Side chains at the interface between a minibinder and a Cip1-like protein

The target is a Cip1-like core domain-containing protein from leotiomyceta: MIAHTALALAALPLALGQVSEGFESGWDKTAWPTYAPDCSQGGSVSLDSTTAHSGKNSIRVNGAGGYCGHIFVGTTKVPSGDVYVRTWLKTSKAFTDSHVTFITMPDAAQGAKKHLRMGGQSRILMFNRESDDATLPDLSPQGIATSAPLPANSWQCVEYHLGPDGTLETWLNGKAVAGLTSKAGVANPNAAQWQRSSIKPKVSAIYFGWESYGGDTNTFWYDDIVVSSTRVGCT

The starting design is a minibinder of 79 residues: MTPAEQLIKLLREMMAAAKEASDETLELMQRFLETILAEIDAGGGTFLGVTEDSREYKAILRLSRDTLRQVKRIRARRA

The predicted pose of the binder on its target:
Amino acid sequence: MIAHTALALAALPLALGQVSEGFESGWDKTAWPTYAPDCSQGGSVSLDSTTAHSGKNSIRVNGAGGYCGHIFVGTTKVPSGDVYVRTWLKTSKAFTDSHVTFITMPDAAQGAKKHLRMGGQSRILMFNRESDDATLPDLSPQGIATSAPLPANSWQCVEYHLGPDGTLETWLNGKAVAGLTSKAGVANPNAAQWQRSSIKPKVSAIYFGWESYGGDTNTFWYDDIVVSSTRVGCT
Amino acid sequence: MTPAEQLIKLLREMMAAAKEASDETLELMQRFLETILAEIDAGGGTFLGVTEDSREYKAILRLSRDTLRQVKRIRARRA
């Protein structure tokens, strides 16, 4: 006699210290509010049923080019210890030489109203620490070579880990990105700017979207977002 | 436009123009940007009537640093 396996979803008990959003039930604006403090000169967020990594829906961010063209959507449900952020994302354009931010994180360790920023500059993925304007990697030719572009017009998996000891490590499509790594016992010769401070990130929110200063515009789609205390992966 | 907004517009124009600028213009851009950044640093969180938590201040700081970096990169390649 074959037993009914109502595999009720061992996945549900991991809600402690984990937030997961695939937008299949729509966009819950209470759980995933927009974030555009102080001003707005365009930019928008909408549920998009024309493209998705999984299922039918993704969240679309139309990024405006004005200094107040920023717009984000995100969550304040962030684990207190190790933080892993994984999203699938697609862009309509490649990064340029200009700095843009596509994930911004208020970071109490940097001081009031300062953010840890995940973005693009010099055509590659990079982190920027607002308090001292450090980048990871260094944006020398050597440092740039250790990161990666974000391919446009295709779904990509970006994951990073913020450790309580100041660890930062990053995967693109499951592969470690050496230039986006600052971790005890792992050498990164292209992390001089990052390593001039012992700041250990304490992020209170993860906001997915767009911020540009150089006039760039773009469209970002996010899907299958996970914020977790453990590694998520790209599978 | 406020003085902060005027500077933001100028910085964006400088960034867009840098690749085609003459060596003399790049030198002037670099000196200007270095002066702006020194004044921001000396102002202790206020510059052109805006404070460090405003979008205008954050934009000026970011654009000034990014444009300076780009100008220096172009000058180094032409040297």

The target site is mostly loops, which carry the aromatic Y67 and Y213, the glycines G214 and G215, and the polar D97, S98 and H99. Its strands add the charged R117 and D133. The binder meets this surface mainly with helices 1 and 3.

All structures and binding outcomes here are computed predictions, not measurements. Each mutant is compared with the parent, meaning the best design so far. From here on, residues belong to the binder unless identified as the target's.

What happens with E52->F + R62->K, one in a loop and one in helix 3? The mutant scores far below the parent. E52 only grazes target K114, whereas R62 hydrogen-bonds to target H99 and N128 and forms a salt bridge with target D133. The mutant cannot be placed reliably on the target, and neither substitution can be blamed alone.

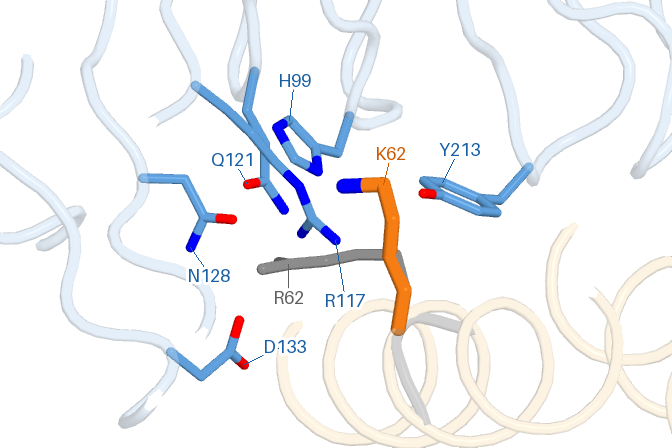
R62->K laid onto the parent's pose near target H99, R117 and D133, with the old side chain gray, the new one orange and target residues blue. Here and below, any dashes link polar atoms that lie close in one sampled model; some don't hold up in repeat predictions, and the text doesn't count them.

How about R12->V + E56->I + L63->I, across helices 1 and 3? This set is predicted to be very harmful. In the parent, R12 hydrogen-bonds to the backbone of target G65, while E56 and L63 rest against target Y67 and Y213. Beta-branched side chains tend to suit helices poorly, but with no dependable model of this complex, that explanation is a guess.

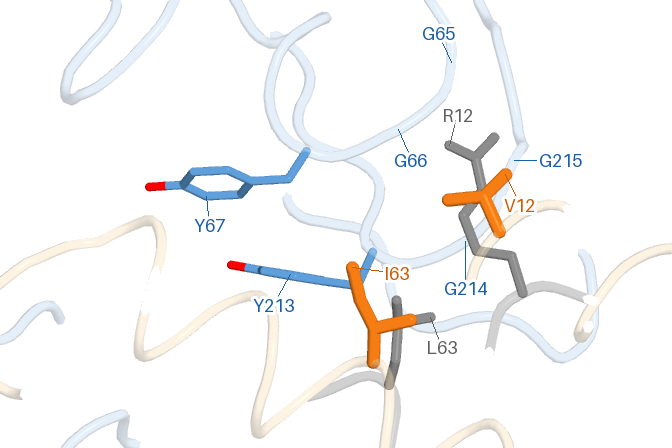
R12->V + L63->I beside target G65, Y67 and Y213.

Suppose we make R62->Q alone? It comes out far ahead in the prediction and becomes the parent. Arginine pairs with target D133 but also brings positive charge close to target R117. Neutral glutamine, whose amide both donates and accepts hydrogen bonds, bonds to both of them and to target H99. Trading repulsion for a hydrogen bond probably explains the gain.

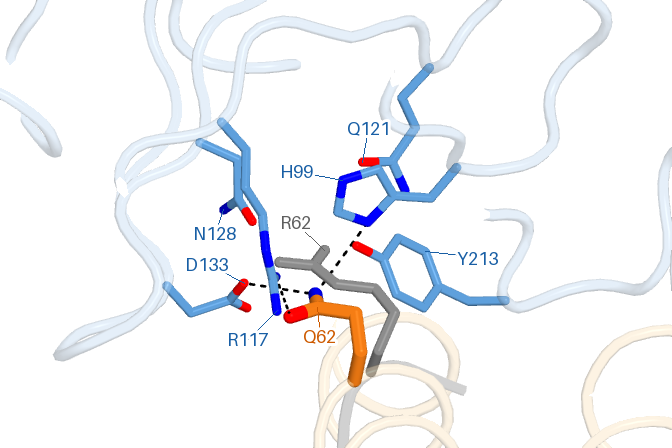
R62->Q among target H99, R117, D133 and Y213.

Where does R12->M + R69->D land? It scores below the parent. Methionine cannot make R12's hydrogen bonds to the target backbone at G65 and Y213. In helix 3, the short aspartate gives up R69's salt bridge to target D133, hydrogen bond to target Q121 and packing against target L139. Either loss could be responsible.

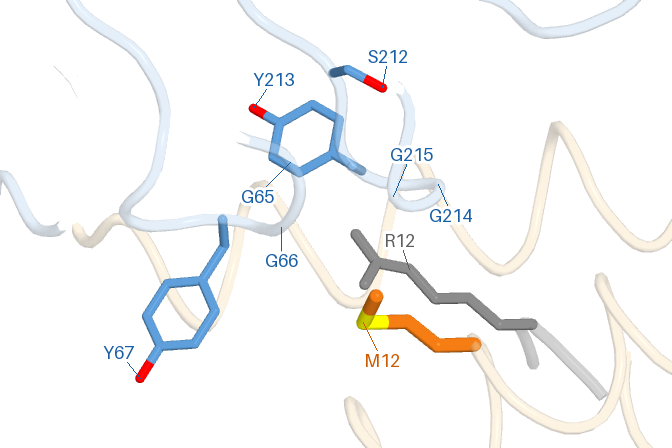
R12->M near target G65, Y213 and G214.

What does Q62->K do? The prediction puts it far behind. Lysine forms a salt bridge with target D133, but it returns positive charge to the vicinity of target R117, and D66 loses its hold on target H99. Both arginine and lysine trail glutamine, suggesting that the salt bridge does not repay the cost of a cation here.

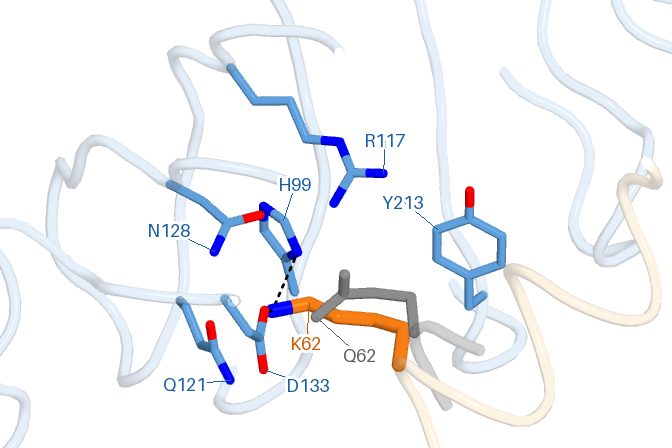
Q62->K among target H99, R117 and D133.

And M15->F + R77->A, in helices 1 and 3? The pair is predicted to be helpful and is carried forward. M15 has no stable target contact, while the phenylalanine ring lies against target D97 and S98. Position 77 has no lasting contact either way, so the added packing is the likelier cause, though neither substitution is tested alone.

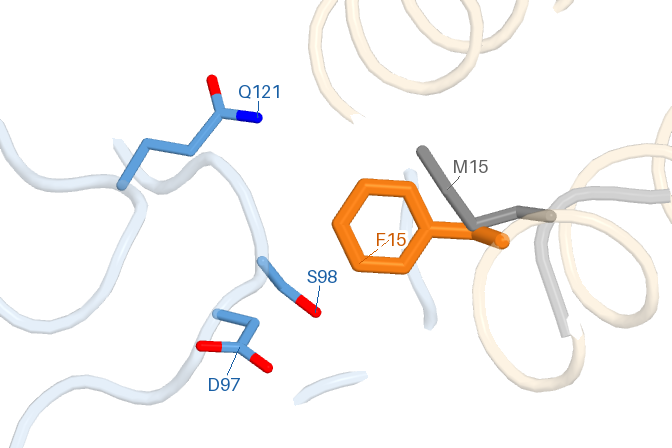
M15->F beside target D97 and S98.

How does L63->K fare? It scores far below the parent. Leucine lies against target Y213, whereas lysine settles on target G214, and A59 loses contact with target Y67 and Y213. A charged side chain seems a poor replacement for nonpolar cover on an aromatic ring.

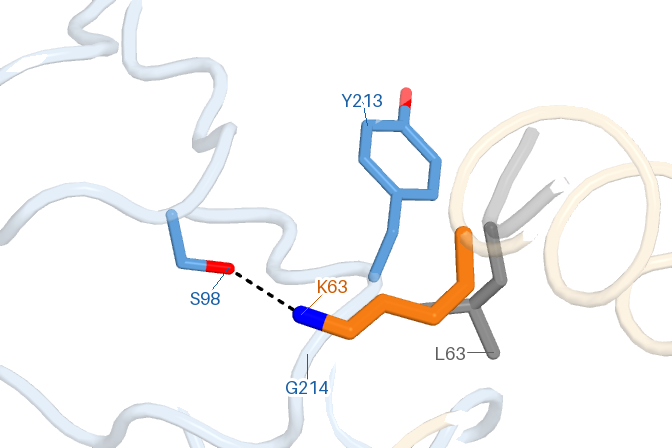
L63->K near target Y213 and G214.

What should we expect from R12->M + K58->W + Q62->K? Together they are predicted to be very harmful. Position 12 loses its hydrogen bonds to the target backbone. In helix 3, tryptophan gives up K58's salt bridge with target D38 and merely brushes target K114, while K62 again sits near target R117. Q62->K is costly alone in an earlier parent, so this says little about the other two.

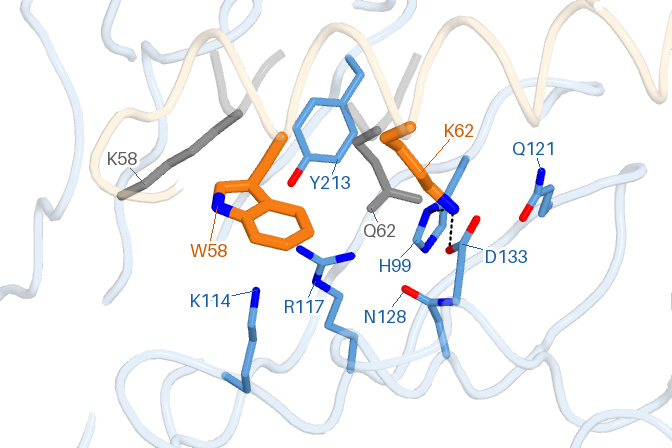
K58->W + Q62->K with target K114, R117 and D133.

What follows from E5->S + R55->L + R65->K, on helices 1 and 3? The mutant comes out far behind in the prediction. Serine loses a faint contact with target Y67, and E56 loses its hydrogen bond to that tyrosine, although L55 still leans on it. K65 stays against target D133 but lacks arginine's bond to the backbone of target E130. The lost hydrogen bonds may matter, but the contacts do not clearly explain so large a drop.

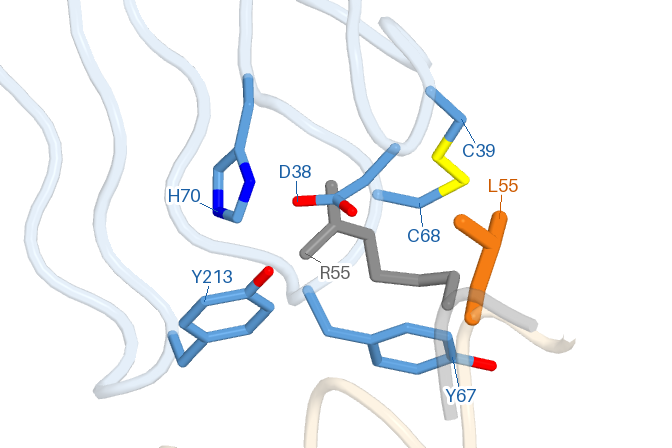
R55->L beside target D38, C39, Y67 and C68.

How does I8->K + E56->L + L63->F compare? It scores about level, and the parent stays. In helix 1, K8 trades packing on target Y67 for a hydrogen bond to the backbone of target Y213. L56 still touches target Y67, and F63 covers target Y213 and G214. Both tyrosines keep nonpolar partners, which may be why the set is tolerated.

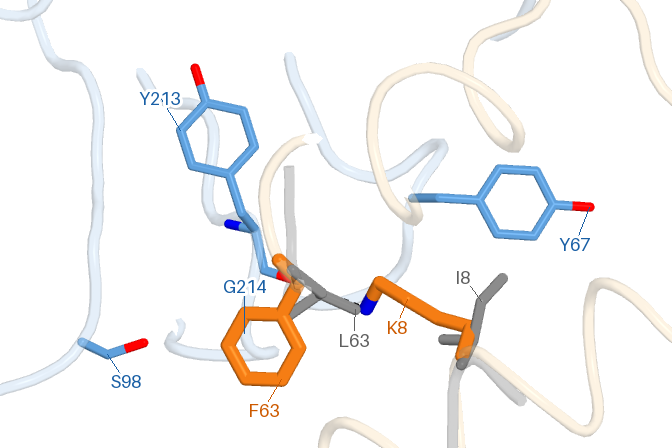
I8->K + L63->F with target Y67, Y213 and G214.

What is the effect of D66->V, in helix 3? It is predicted to be harmful. Valine still touches target H99 but cannot hydrogen-bond to it as aspartate does, and Q62 loses its bond to target D133. This polar network appears to be worth more than removing the repulsion between D66 and target D133.

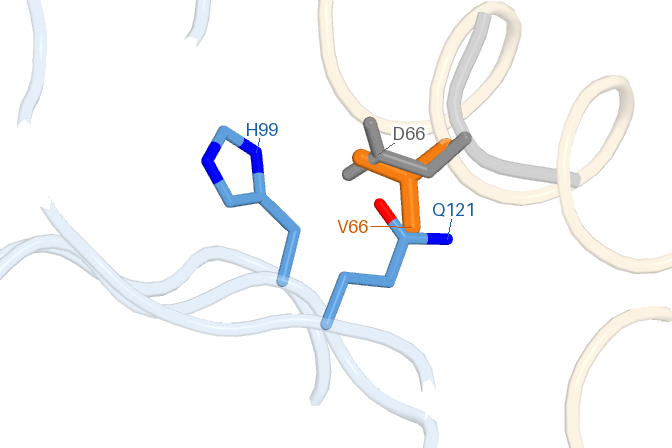
D66->V beside target H99 and Q121.

And R73->Y, farther along that helix? It is predicted to be harmless, with no gain, and is not kept. Arginine lies against target I144 and tyrosine against target L139 and S140, so one patch of packing seems to stand in for another.

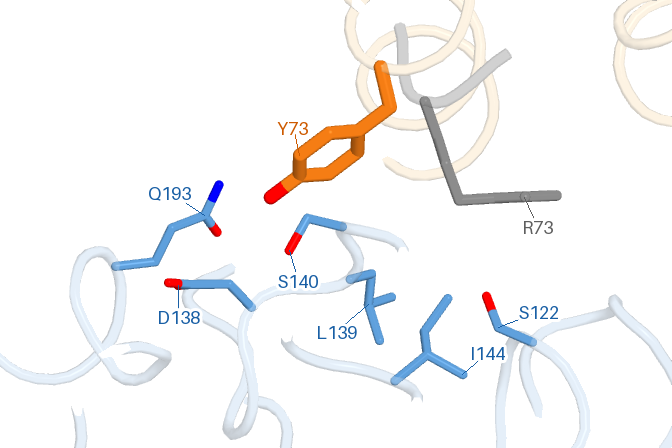
R73->Y near target L139, S140 and I144.

What comes of I8->L? The mutant ties with the parent, which is retained. Both isomers rest on target Y67, and although some contacts shift elsewhere, the exact branching at position 8 seems unimportant.

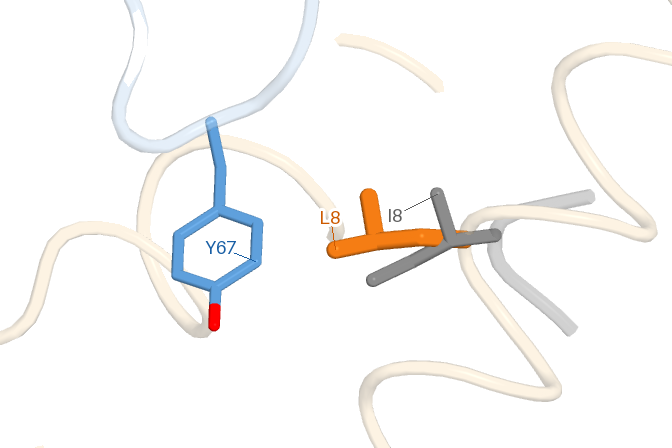
I8->L beside target Y67.

Where does R65->Y fall? It comes out behind in the prediction. Tyrosine keeps the contact with target D133 but loses the hydrogen bond to the backbone of target E130. Arginine's long reach to that backbone probably contributes in this parent.

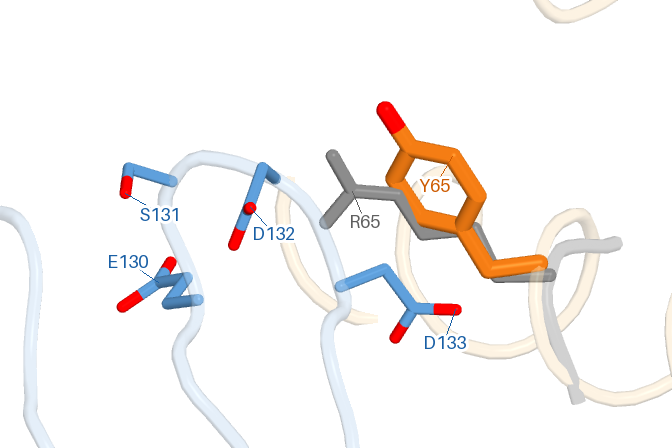
R65->Y near target E130 and D133.

What about A59->F + Q62->F + R69->N, all in helix 3? This mutant scores far below the parent. F59 puts a large ring where alanine meets target Y67 and Y213. F62 offers packing but none of glutamine's hydrogen bonds to target H99, R117 and D133. N69 has no stable target contact, losing arginine's links to target Q121 and D133. Stripping the polar network is a plausible cause, though the effects cannot be separated.

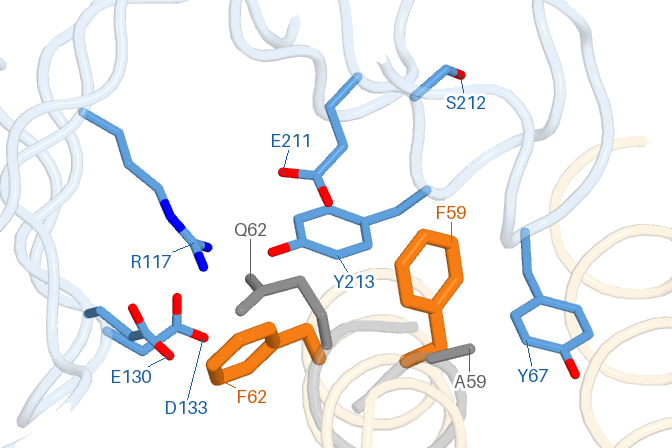
A59->F + Q62->F among target Y67, R117, D133 and Y213.

What do we get from E5->Y + R55->P + Q70->H? The mutant scores above the parent and replaces it. Y5 packs against target Y67 and H70 against target D97, where the old side chains barely reach. P55 keeps contact with target C68 while giving up target Y67, and it sits early in helix 3, where proline is most easily accommodated. The added ring contacts may explain the gain, but the credit belongs to the set.

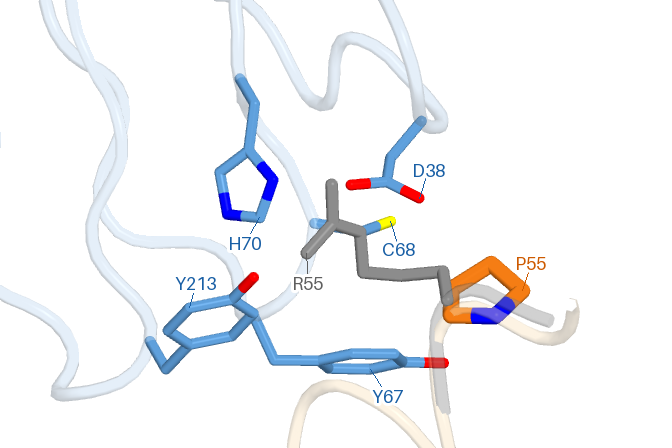
R55->P near target D38, Y67 and C68.

How does R12->H + R65->Y behave in this parent? The pair is predicted to be harmless but no improvement, so it is not kept. Histidine retains the backbone hydrogen bond to target Y213 and the packing on target G214, while losing target G65 and Y67. Y65 again lacks the bond to target E130. The contacts do not explain why R65->Y costs something alone earlier while this pair holds level.

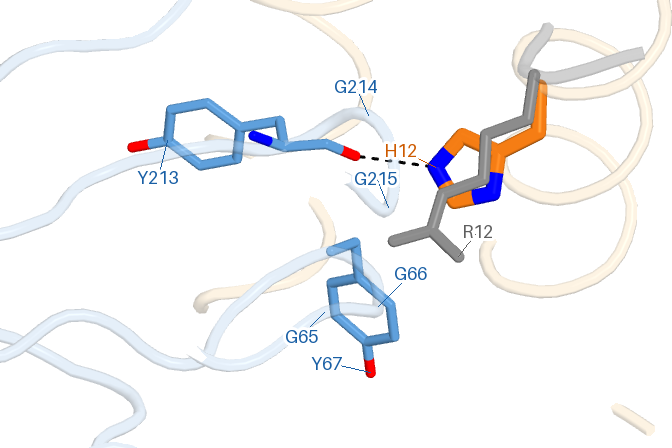
R12->H beside target G65, Y213 and G214.

The best design overall carries E5->Y + M15->F + R55->P + R62->Q + Q70->H + R77->A. It comes out far ahead of the start in the prediction, with a confidently modelled interface.

Its sequence is: MTPAYQLIKLLREMFAAAKEASDETLELMQRFLETILAEIDAGGGTFLGVTEDSPEYKAILQLSRDTLRHVKRIRAARA

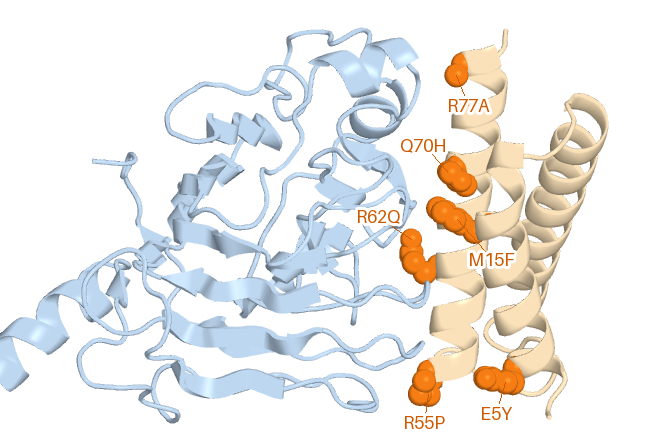
The final complex, with the target pale blue, the binder pale orange and side chains that differ from the start as orange spheres.

So what does this target want from a binder? Most clearly, the predictions favor a neutral hydrogen-bonding side chain, glutamine, at position 62, among target H99, R117 and D133. Around it they favor aspartate at 66 and, less certainly, arginines at 65 and 69. Position 12 appears to need a side chain that bonds to the target backbone, such as arginine or histidine.

The predictions also favor cover for the target's tyrosines: leucine or perhaps phenylalanine at 63 against target Y213, and isoleucine or leucine at 8 against target Y67. Aromatic rings at 5, 15 and 70 and proline at 55 belong to favored combinations, while 73 accepts arginine or tyrosine. The things to avoid, by these predictions, are positive charge at 62, lysine at 63, and nonpolar substitutions that remove the hydrogen bonds around target H99.